# Side-chain replacements in a minibinder against a DUF2771 family protein

Target, a DUF2771 family protein from a Geodermatophilaceae bacterium: MSPATGVLSVVAMMALTSCSSAPPTVTVSAGGQSEVLSPTQYCLDGEAEFYPEAERPPVLRVAPDEQITIEVSEGLAESGWQVQVFDEALEEQLGQVPVGNLSVFDGISTSDAQPPAYFLVIVEDAGSGCEGLSGAWPIGFVRDG

Starting binder, 70 residues: QEEEELEEIFEEIERAGESITDLEEYVRFAERFQKRFPGSSPEDRKRLRDLFIRIYLRLLRRNGWLSLEQ

The two are predicted to dock like this:
Amino acid sequence: MSPATGVLSVVAMMALTSCSSAPPTVTVSAGGQSEVLSPTQYCLDGEAEFYPEAERPPVLRVAPDEQITIEVSEGLAESGWQVQVFDEALEEQLGQVPVGNLSVFDGISTSDAQPPAYFLVIVEDAGSGCEGLSGAWPIGFVRDG
Amino acid sequence: QEEEELEEIFEEIERAGESITDLEEYVRFAERFQKRFPGSSPEDRKRLRDLFIRIYLRLLRRNGWLSLEQ
């Protein structure tokens, strides 16, 4: 007994499960400036992707004590995410802010890092099947002022 | 013993990552160590993720693709 109709129905549903193959972007805003970030790495459908880029990650030049707003996709929010802070030399992690499942986070400022120049990296908390590799979105900050 | 082997792998990754000079080399490096990674706990996976992020960012800086100078 081999019902072909049942097999076709299952295949059709599985074919419709993929909506997009592009990795999500992250938007970072501060001081009236806004940058849309692409990831350096991402877990796409269970496969780790690494994005060699000719373009540099953006750098925002900001004043002290400005609010930083980070907006992420619904998928990234569901995965959970954090902000990692690195010094200019990228030798030390200066801090880590566990955001969790928020789609928009504005609980940090341009002065929360002590040095005037630093990097923020938005990092996906849980790999979605890529054995510990998850999305990462870097941006630089230079605080003048 | 597994913890000792895991720590040796993390140290090997960190050391090898310091010598990488271009993005194609980084991709092959990351894929090689991801396949060899024996740890399966959530904590070990997060540690691997964080290490790859640091190596990748240092590579971008060495090539002038991640600079804060104006």

The site lay across the target's strands and adjoining loops, including hydrophobic Phe50, Phe86, Leu90, Phe119, Val123 and Leu133. The binder met it with helices 2 and 3 and a C-terminal tail. All structures and outcomes here were computed predictions, not laboratory measurements.

Each mutant was made from, and compared with, the baseline, the best design up to that point. Headings name the binder's replacements.

## 1. Leucine 23 to aspartate, leucine 57 to isoleucine

Leu23, in helix 2, touched target Pro52, while Leu57, in helix 3, lay against target Phe86 and Leu90. The predicted binding outlook was negative, and no reliable complex emerged. Either the new charge or the altered branching may have disturbed hydrophobic packing.

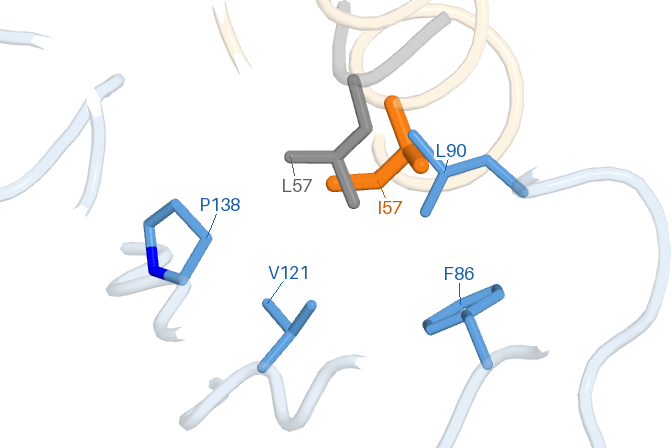
Leucine 57 to isoleucine near target Phe86 and Leu90, with the old side chain gray, the new one orange and target residues blue. Only one of the repeated predictions is pictured each time, with dashes for its possible hydrogen bonds; the discussion ignores those that don't recur across predictions.

## 2. Phenylalanine 52 to glutamate, leucine 66 to valine

Phe52, in helix 3, contacted target Leu133, and the tail's Leu66 nestled among target Pro57, Leu90 and Phe119. The pair was predicted to reduce affinity, and the binder's placement became uncertain. Both replacements removed hydrophobic surface, so either could have been responsible.

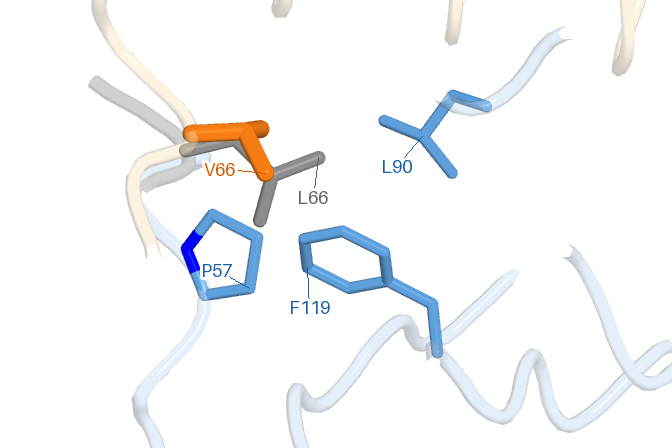
Leucine 66 to valine near target Pro57, Leu90 and Phe119.

## 3. Isoleucine 53 to alanine

Ile53, in helix 3, rested on target Val123 and Ala136. According to the prediction, the mutant bound far worse than the baseline. It had no dependable docking position, perhaps because a methyl group could not fill the space over these nonpolar residues.

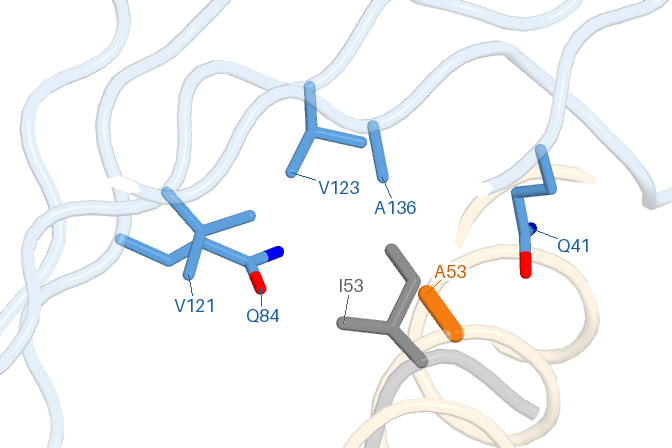
Isoleucine 53 to alanine near target Val123 and Ala136.

## 4. Tyrosine 56 to leucine

Tyr56, in helix 3, leaned on target Thr40. The predicted result was improved binding, and this mutant became the baseline. Leu56 met target Gln41, while binder Gln34 gained packing against target Cys130, and Leu57 against target Val121. Removing the bulky ring may have let the helices settle better.

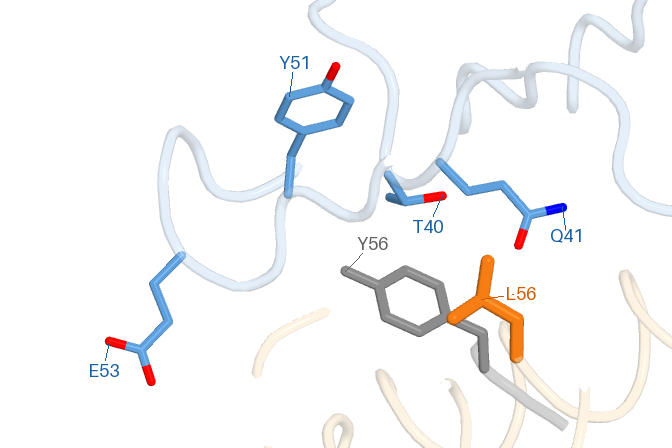
Tyrosine 56 to leucine near target Thr40 and Gln41.

## 5. Leucine 56 to alanine

The new Leu56 contacted target Gln41. Shortening it gave a neutral predicted binding outlook, so leucine stayed. Ala56 only grazed Gln41, and binder Trp65 picked up target Glu55. Leucine's advantage therefore probably came more from losing the ring than from its own contact.

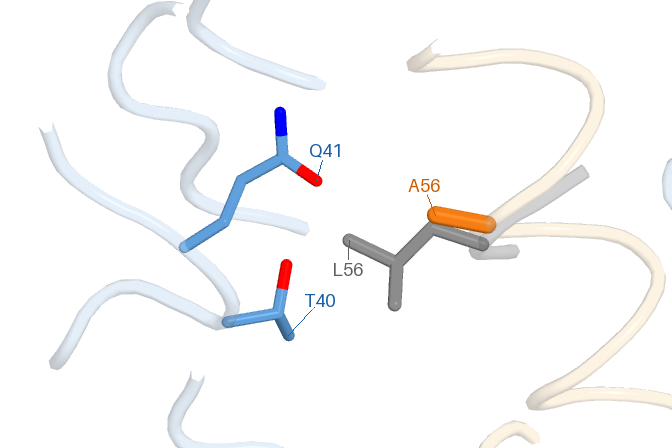
Leucine 56 to alanine near target Thr40 and Gln41.

## 6. Leucine 56 to threonine, glycine 64 to tyrosine, glutamine 70 to valine

Leu56 touched target Gln41. In the tail, Gly64's backbone hydrogen-bonded to target Arg56, and Gln70 met target Val59. The combination was predicted to reduce affinity sharply, and left the complex unresolved. Glycine permits backbone turns that tyrosine resists, a possible but unisolated cause.

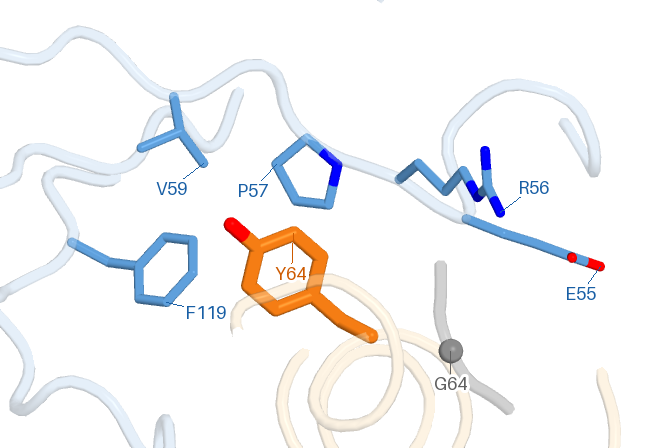
Glycine 64 to tyrosine near target Arg56 and Pro57.

## 7. Phenylalanine 52 to leucine, leucine 66 to arginine

Phe52 covered target Gly132 and Leu133, and Leu66 sat among target Pro57, Leu90, Phe119 and Pro138. The mutant was predicted to bind far worse than the baseline, with no trustworthy orientation. Arginine's charge probably suited that hydrophobic pocket poorly, though losing the ring at 52 may also have mattered.

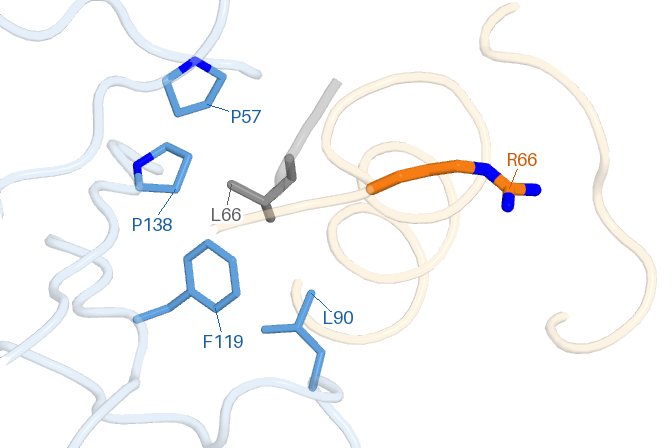
Leucine 66 to arginine, overlaid on the earlier design's pose, near target Pro57, Leu90, Phe119 and Pro138.

## 8. Tyrosine 26 to isoleucine

Tyr26, in helix 2, lay against target Phe50 and hydrogen-bonded to target Gln41. The computed verdict was much poorer binding. Ile26 still touched Phe50, now joined by binder Leu56, but could not form the hydrogen bond. Binder Gln34, Arg49 and Arg58 also lost contacts, suggesting that tyrosine helped position both helices.

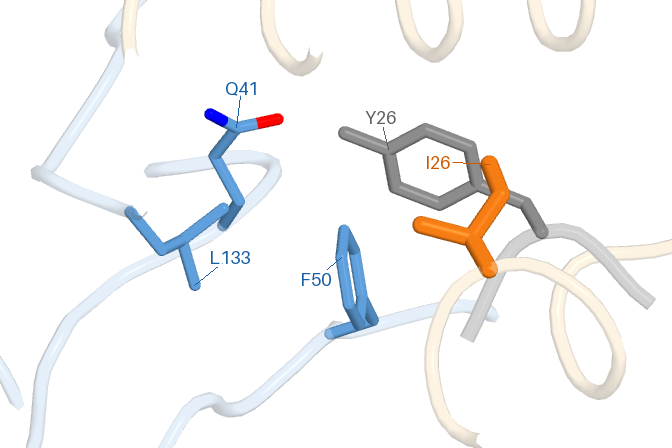
Tyrosine 26 to isoleucine near target Gln41 and Phe50.

## 9. Leucine 48 to serine, isoleucine 53 to serine, leucine 57 to glutamine

Along helix 3, Leu48 touched target Gly132, Ile53 touched target Val123, and Leu57 spanned target Phe86, Leu90 and Val121. The predicted binding outlook was strongly negative, and no convincing complex formed. Polar groups presumably matched this nonpolar surface badly, although the individual effects were inseparable.

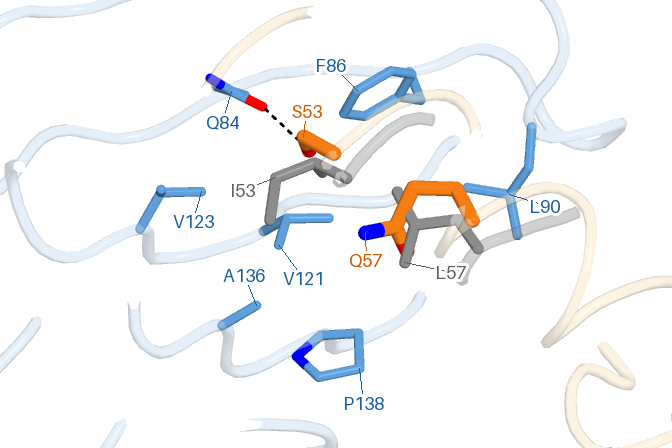
Leucine 57 to glutamine and isoleucine 53 to serine near target Phe86, Leu90, Val121 and Val123.

## 10. Serine 19 to glycine

Ser19, in helix 1, had no persistent contact with the target. The replacement was predicted to be affinity-neutral and was not kept. Gly19 likewise stayed clear of the target, which probably explained the tolerance.

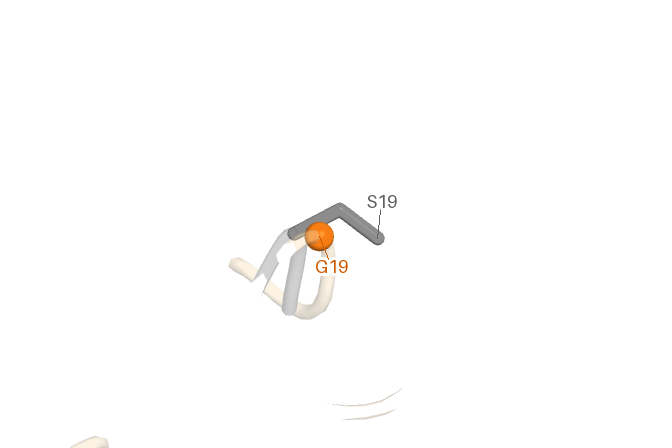
Serine 19 to glycine, with no target residue close enough to draw.

## 11. Arginine 49 to tyrosine, leucine 57 to proline, serine 67 to histidine

Arg49, in helix 3, contacted target Val123, Gly132 and Ser134 and formed a salt bridge with target Asp125. Leu57 covered target Phe86, Leu90 and Val121, while the tail's Ser67 brushed target Val59 and Phe119. In the prediction, the mutant bound far worse than the baseline and could not be placed reliably. Tyrosine forfeited the charge pairing, and proline may have distorted the helix.

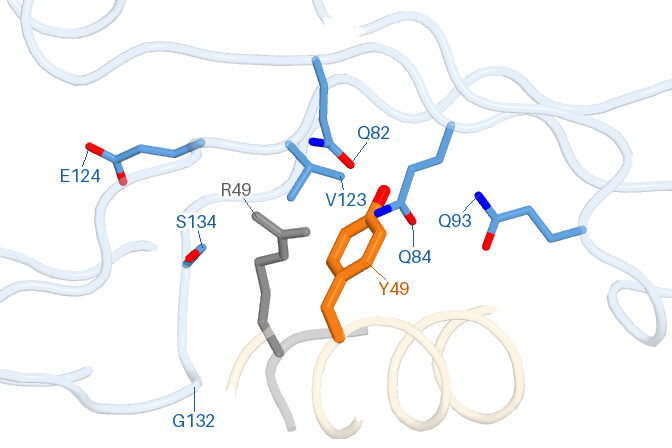
Arginine 49 to tyrosine, overlaid on the earlier design's pose, near target Val123, Gly132 and Ser134.

## 12. Leucine 60 to methionine, tryptophan 65 to leucine

Leu60, in helix 3, met target Thr40, and the tail's Trp65 met target Pro52. The predicted result was improved binding, and both replacements entered the baseline. Met60 reached target Thr40 and Pro57, while Leu65 skimmed target Arg56 and Pro57. Methionine's flexible reach or relief from tryptophan's bulk could have helped.

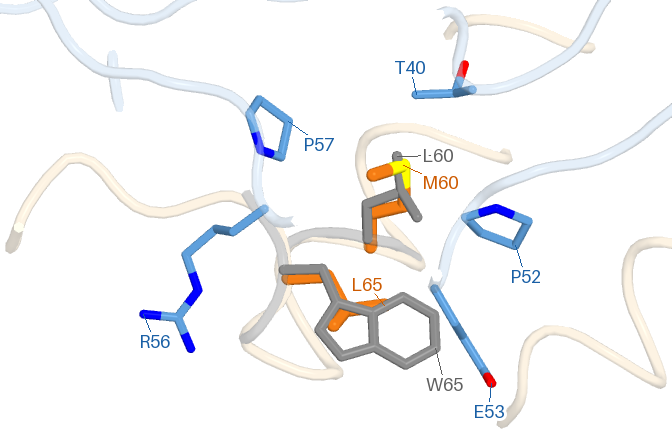
Tryptophan 65 to leucine and leucine 60 to methionine near target Thr40, Pro52, Arg56 and Pro57.

## 13. Leucine 56 to tyrosine

Leu56 still touched target Gln41. Restoring tyrosine gave a negative predicted binding outlook. Tyr56 lay against target Thr40 and hydrogen-bonded to its backbone, but binder Gln34 lost target Leu133 and Met60 lost target Pro57. The ring apparently cost more in overall fit than its hydrogen bond returned.

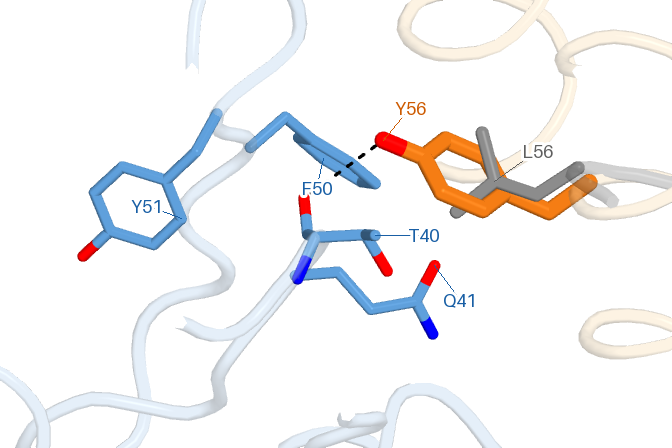
Leucine 56 to tyrosine near target Thr40 and Gln41.

## 14. Arginine 49 to tyrosine, leucine 66 to tryptophan

Arg49 paired with target Asp125 and touched target Val123, Gly132 and Ser134. Leu66 filled the pocket of target Pro57, Leu90, Phe119 and Pro138. The replacements were predicted to reduce affinity greatly, leaving the binding mode undefined. The lost salt bridge, an overfilled pocket, or both may have been responsible.

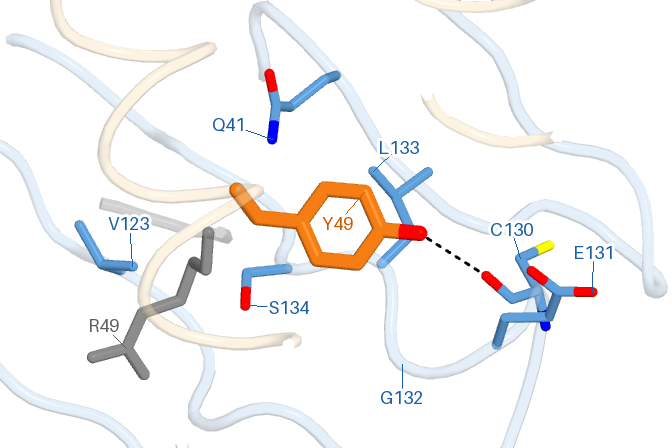
Arginine 49 to tyrosine near target Val123, Gly132 and Ser134.

## 15. Alanine 30 to phenylalanine

Ala30, in helix 2, contacted target Phe50 and Leu133. The mutant was predicted to bind better than the baseline, and replaced it. Phe30 kept both partners, probably filling the space between them more fully. Binder Arg49 and Arg54 gained hydrogen bonds to the target backbone, and Ile53 regained target Ala136. Meanwhile, binder Gln34 and Leu48 lost contacts, and Tyr26 lost its bond to target Gln41, which was evidently dispensable here.

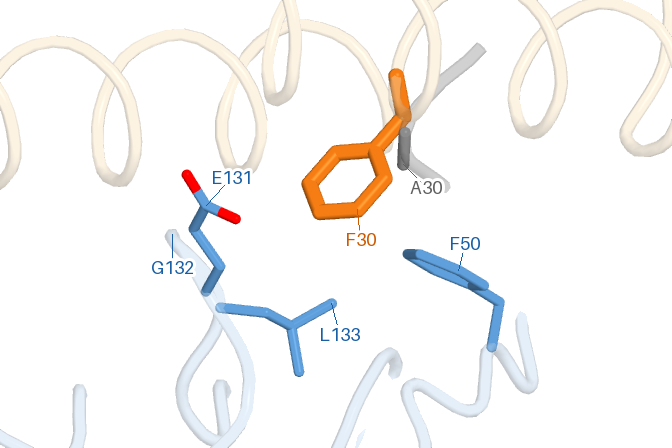
Alanine 30 to phenylalanine near target Phe50 and Leu133.

## 16. Glutamine 34 to threonine, arginine 54 to leucine, leucine 59 to tyrosine

Gln34, in helix 2, grazed target Glu131 and Gly132. In helix 3, Arg54 touched target Phe86 and hydrogen-bonded to the backbone of target Leu90, while Leu59 had no lasting target contact. The computed verdict was improved binding, and all three joined the baseline.

Thr34 brushed Glu131, Leu54 covered Phe86 and Leu90, and Tyr59 reached target Pro52. The added nonpolar packing may have outweighed losses elsewhere: binder Leu57 left Leu90, and Arg58 lost its bonds to target Ala89 and Glu91. No replacement could be credited individually.

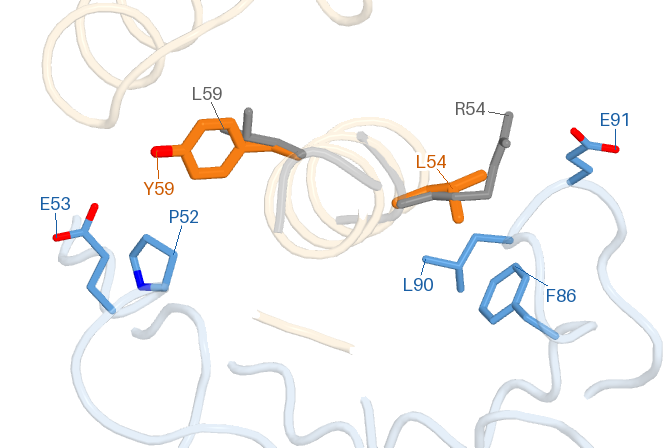
Arginine 54 to leucine and leucine 59 to tyrosine near target Pro52, Phe86 and Leu90.

## 17. Valine 27 to lysine, leucine 68 to isoleucine

Val27, in helix 2, touched target Phe50. The tail's Leu68 lay among target Val59, Glu88, Ala117, Tyr118, Phe119 and Gly140, its backbone hydrogen-bonded to target Arg61. The predicted binding outlook was neutral, so the baseline stood. Lys27 still met Phe50, presumably through its hydrocarbon stem, while Ile68 retained only Glu88, Phe119 and Gly140. The contacts did not explain why these losses were tolerated.

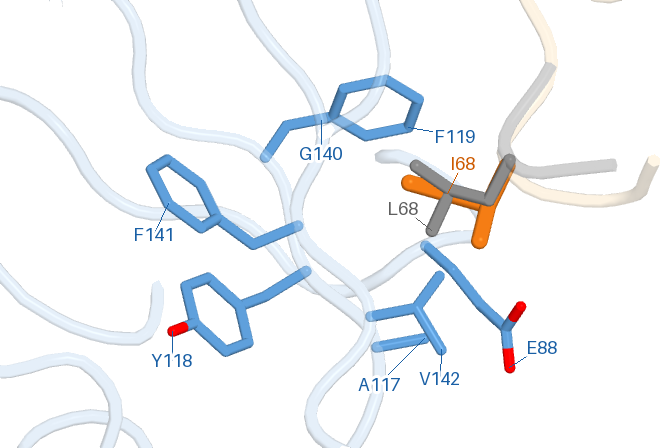
Leucine 68 to isoleucine near target Glu88, Phe119 and Gly140.

## 18. Phenylalanine 30 to threonine, serine 67 to isoleucine

Phe30 covered target Phe50, Gly132 and Leu133, while Ser67 skimmed target Arg56, Val59 and Phe119. The pair was predicted to reduce affinity. Thr30 lost steady contact with the target, and Ile67 only brushed Arg56 and Val59. Binder Leu23 and Leu65 gained contacts, but Leu68 lost its bond to target Arg61. Removing the ring was a plausible cause, though the tail replacement may have contributed.

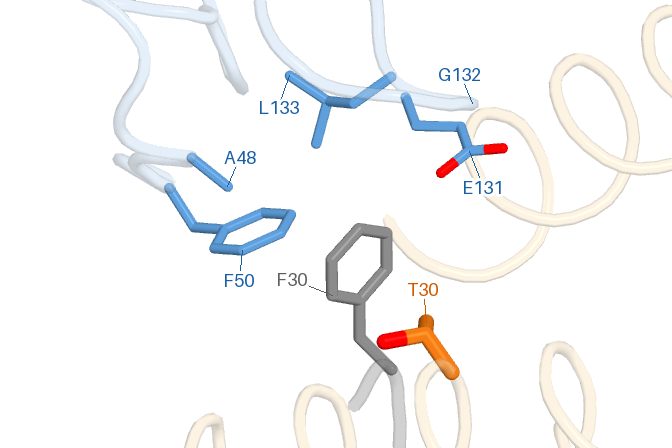
Phenylalanine 30 to threonine near target Phe50, Gly132 and Leu133.

## The final design and what the target favored

Mutant 16 was the best design overall: QEEEELEEIFEEIERAGESITDLEEYVRFFERFTKRFPGSSPEDRKRLRDLFILILLRYMRRNGLLSLEQ

It carried Phe30, Thr34, Leu54, Leu56, Tyr59, Met60 and Leu65. It was predicted to bind far better than the starting binder, with a confidently modelled interface.

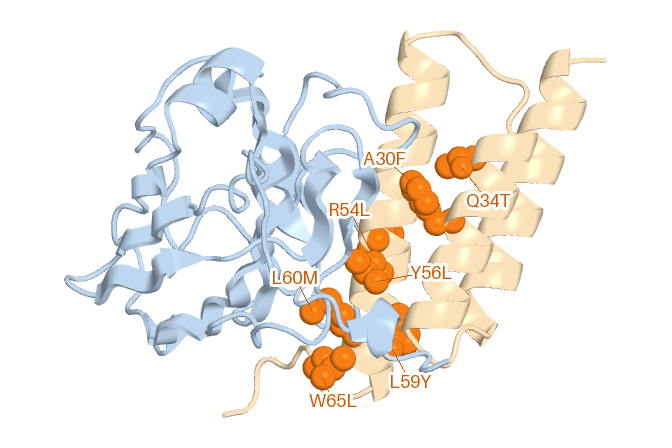
The final complex, with the target pale blue, the binder pale orange and side chains that differ from the start as orange spheres.

The predictions favored aromatic residues at binder positions 26 and 30 against target Phe50, a substantial hydrophobic side chain at 53 over target Val123, and leucine or alanine rather than tyrosine at 56. Single replacements supported each of these preferences.

Less directly, combined replacements favored Leu54 against target Phe86 and Leu90, Tyr59 and Met60 near target Pro52, and the smaller Leu65. They also argued for retaining Arg49 near target Asp125, Phe52, Leu57, Gly64, and Leu66 beside target Pro57 and Phe119. The predictions discouraged shrinking the hydrophobic anchors, placing polar or charged groups in their pockets, and introducing proline into helix 3.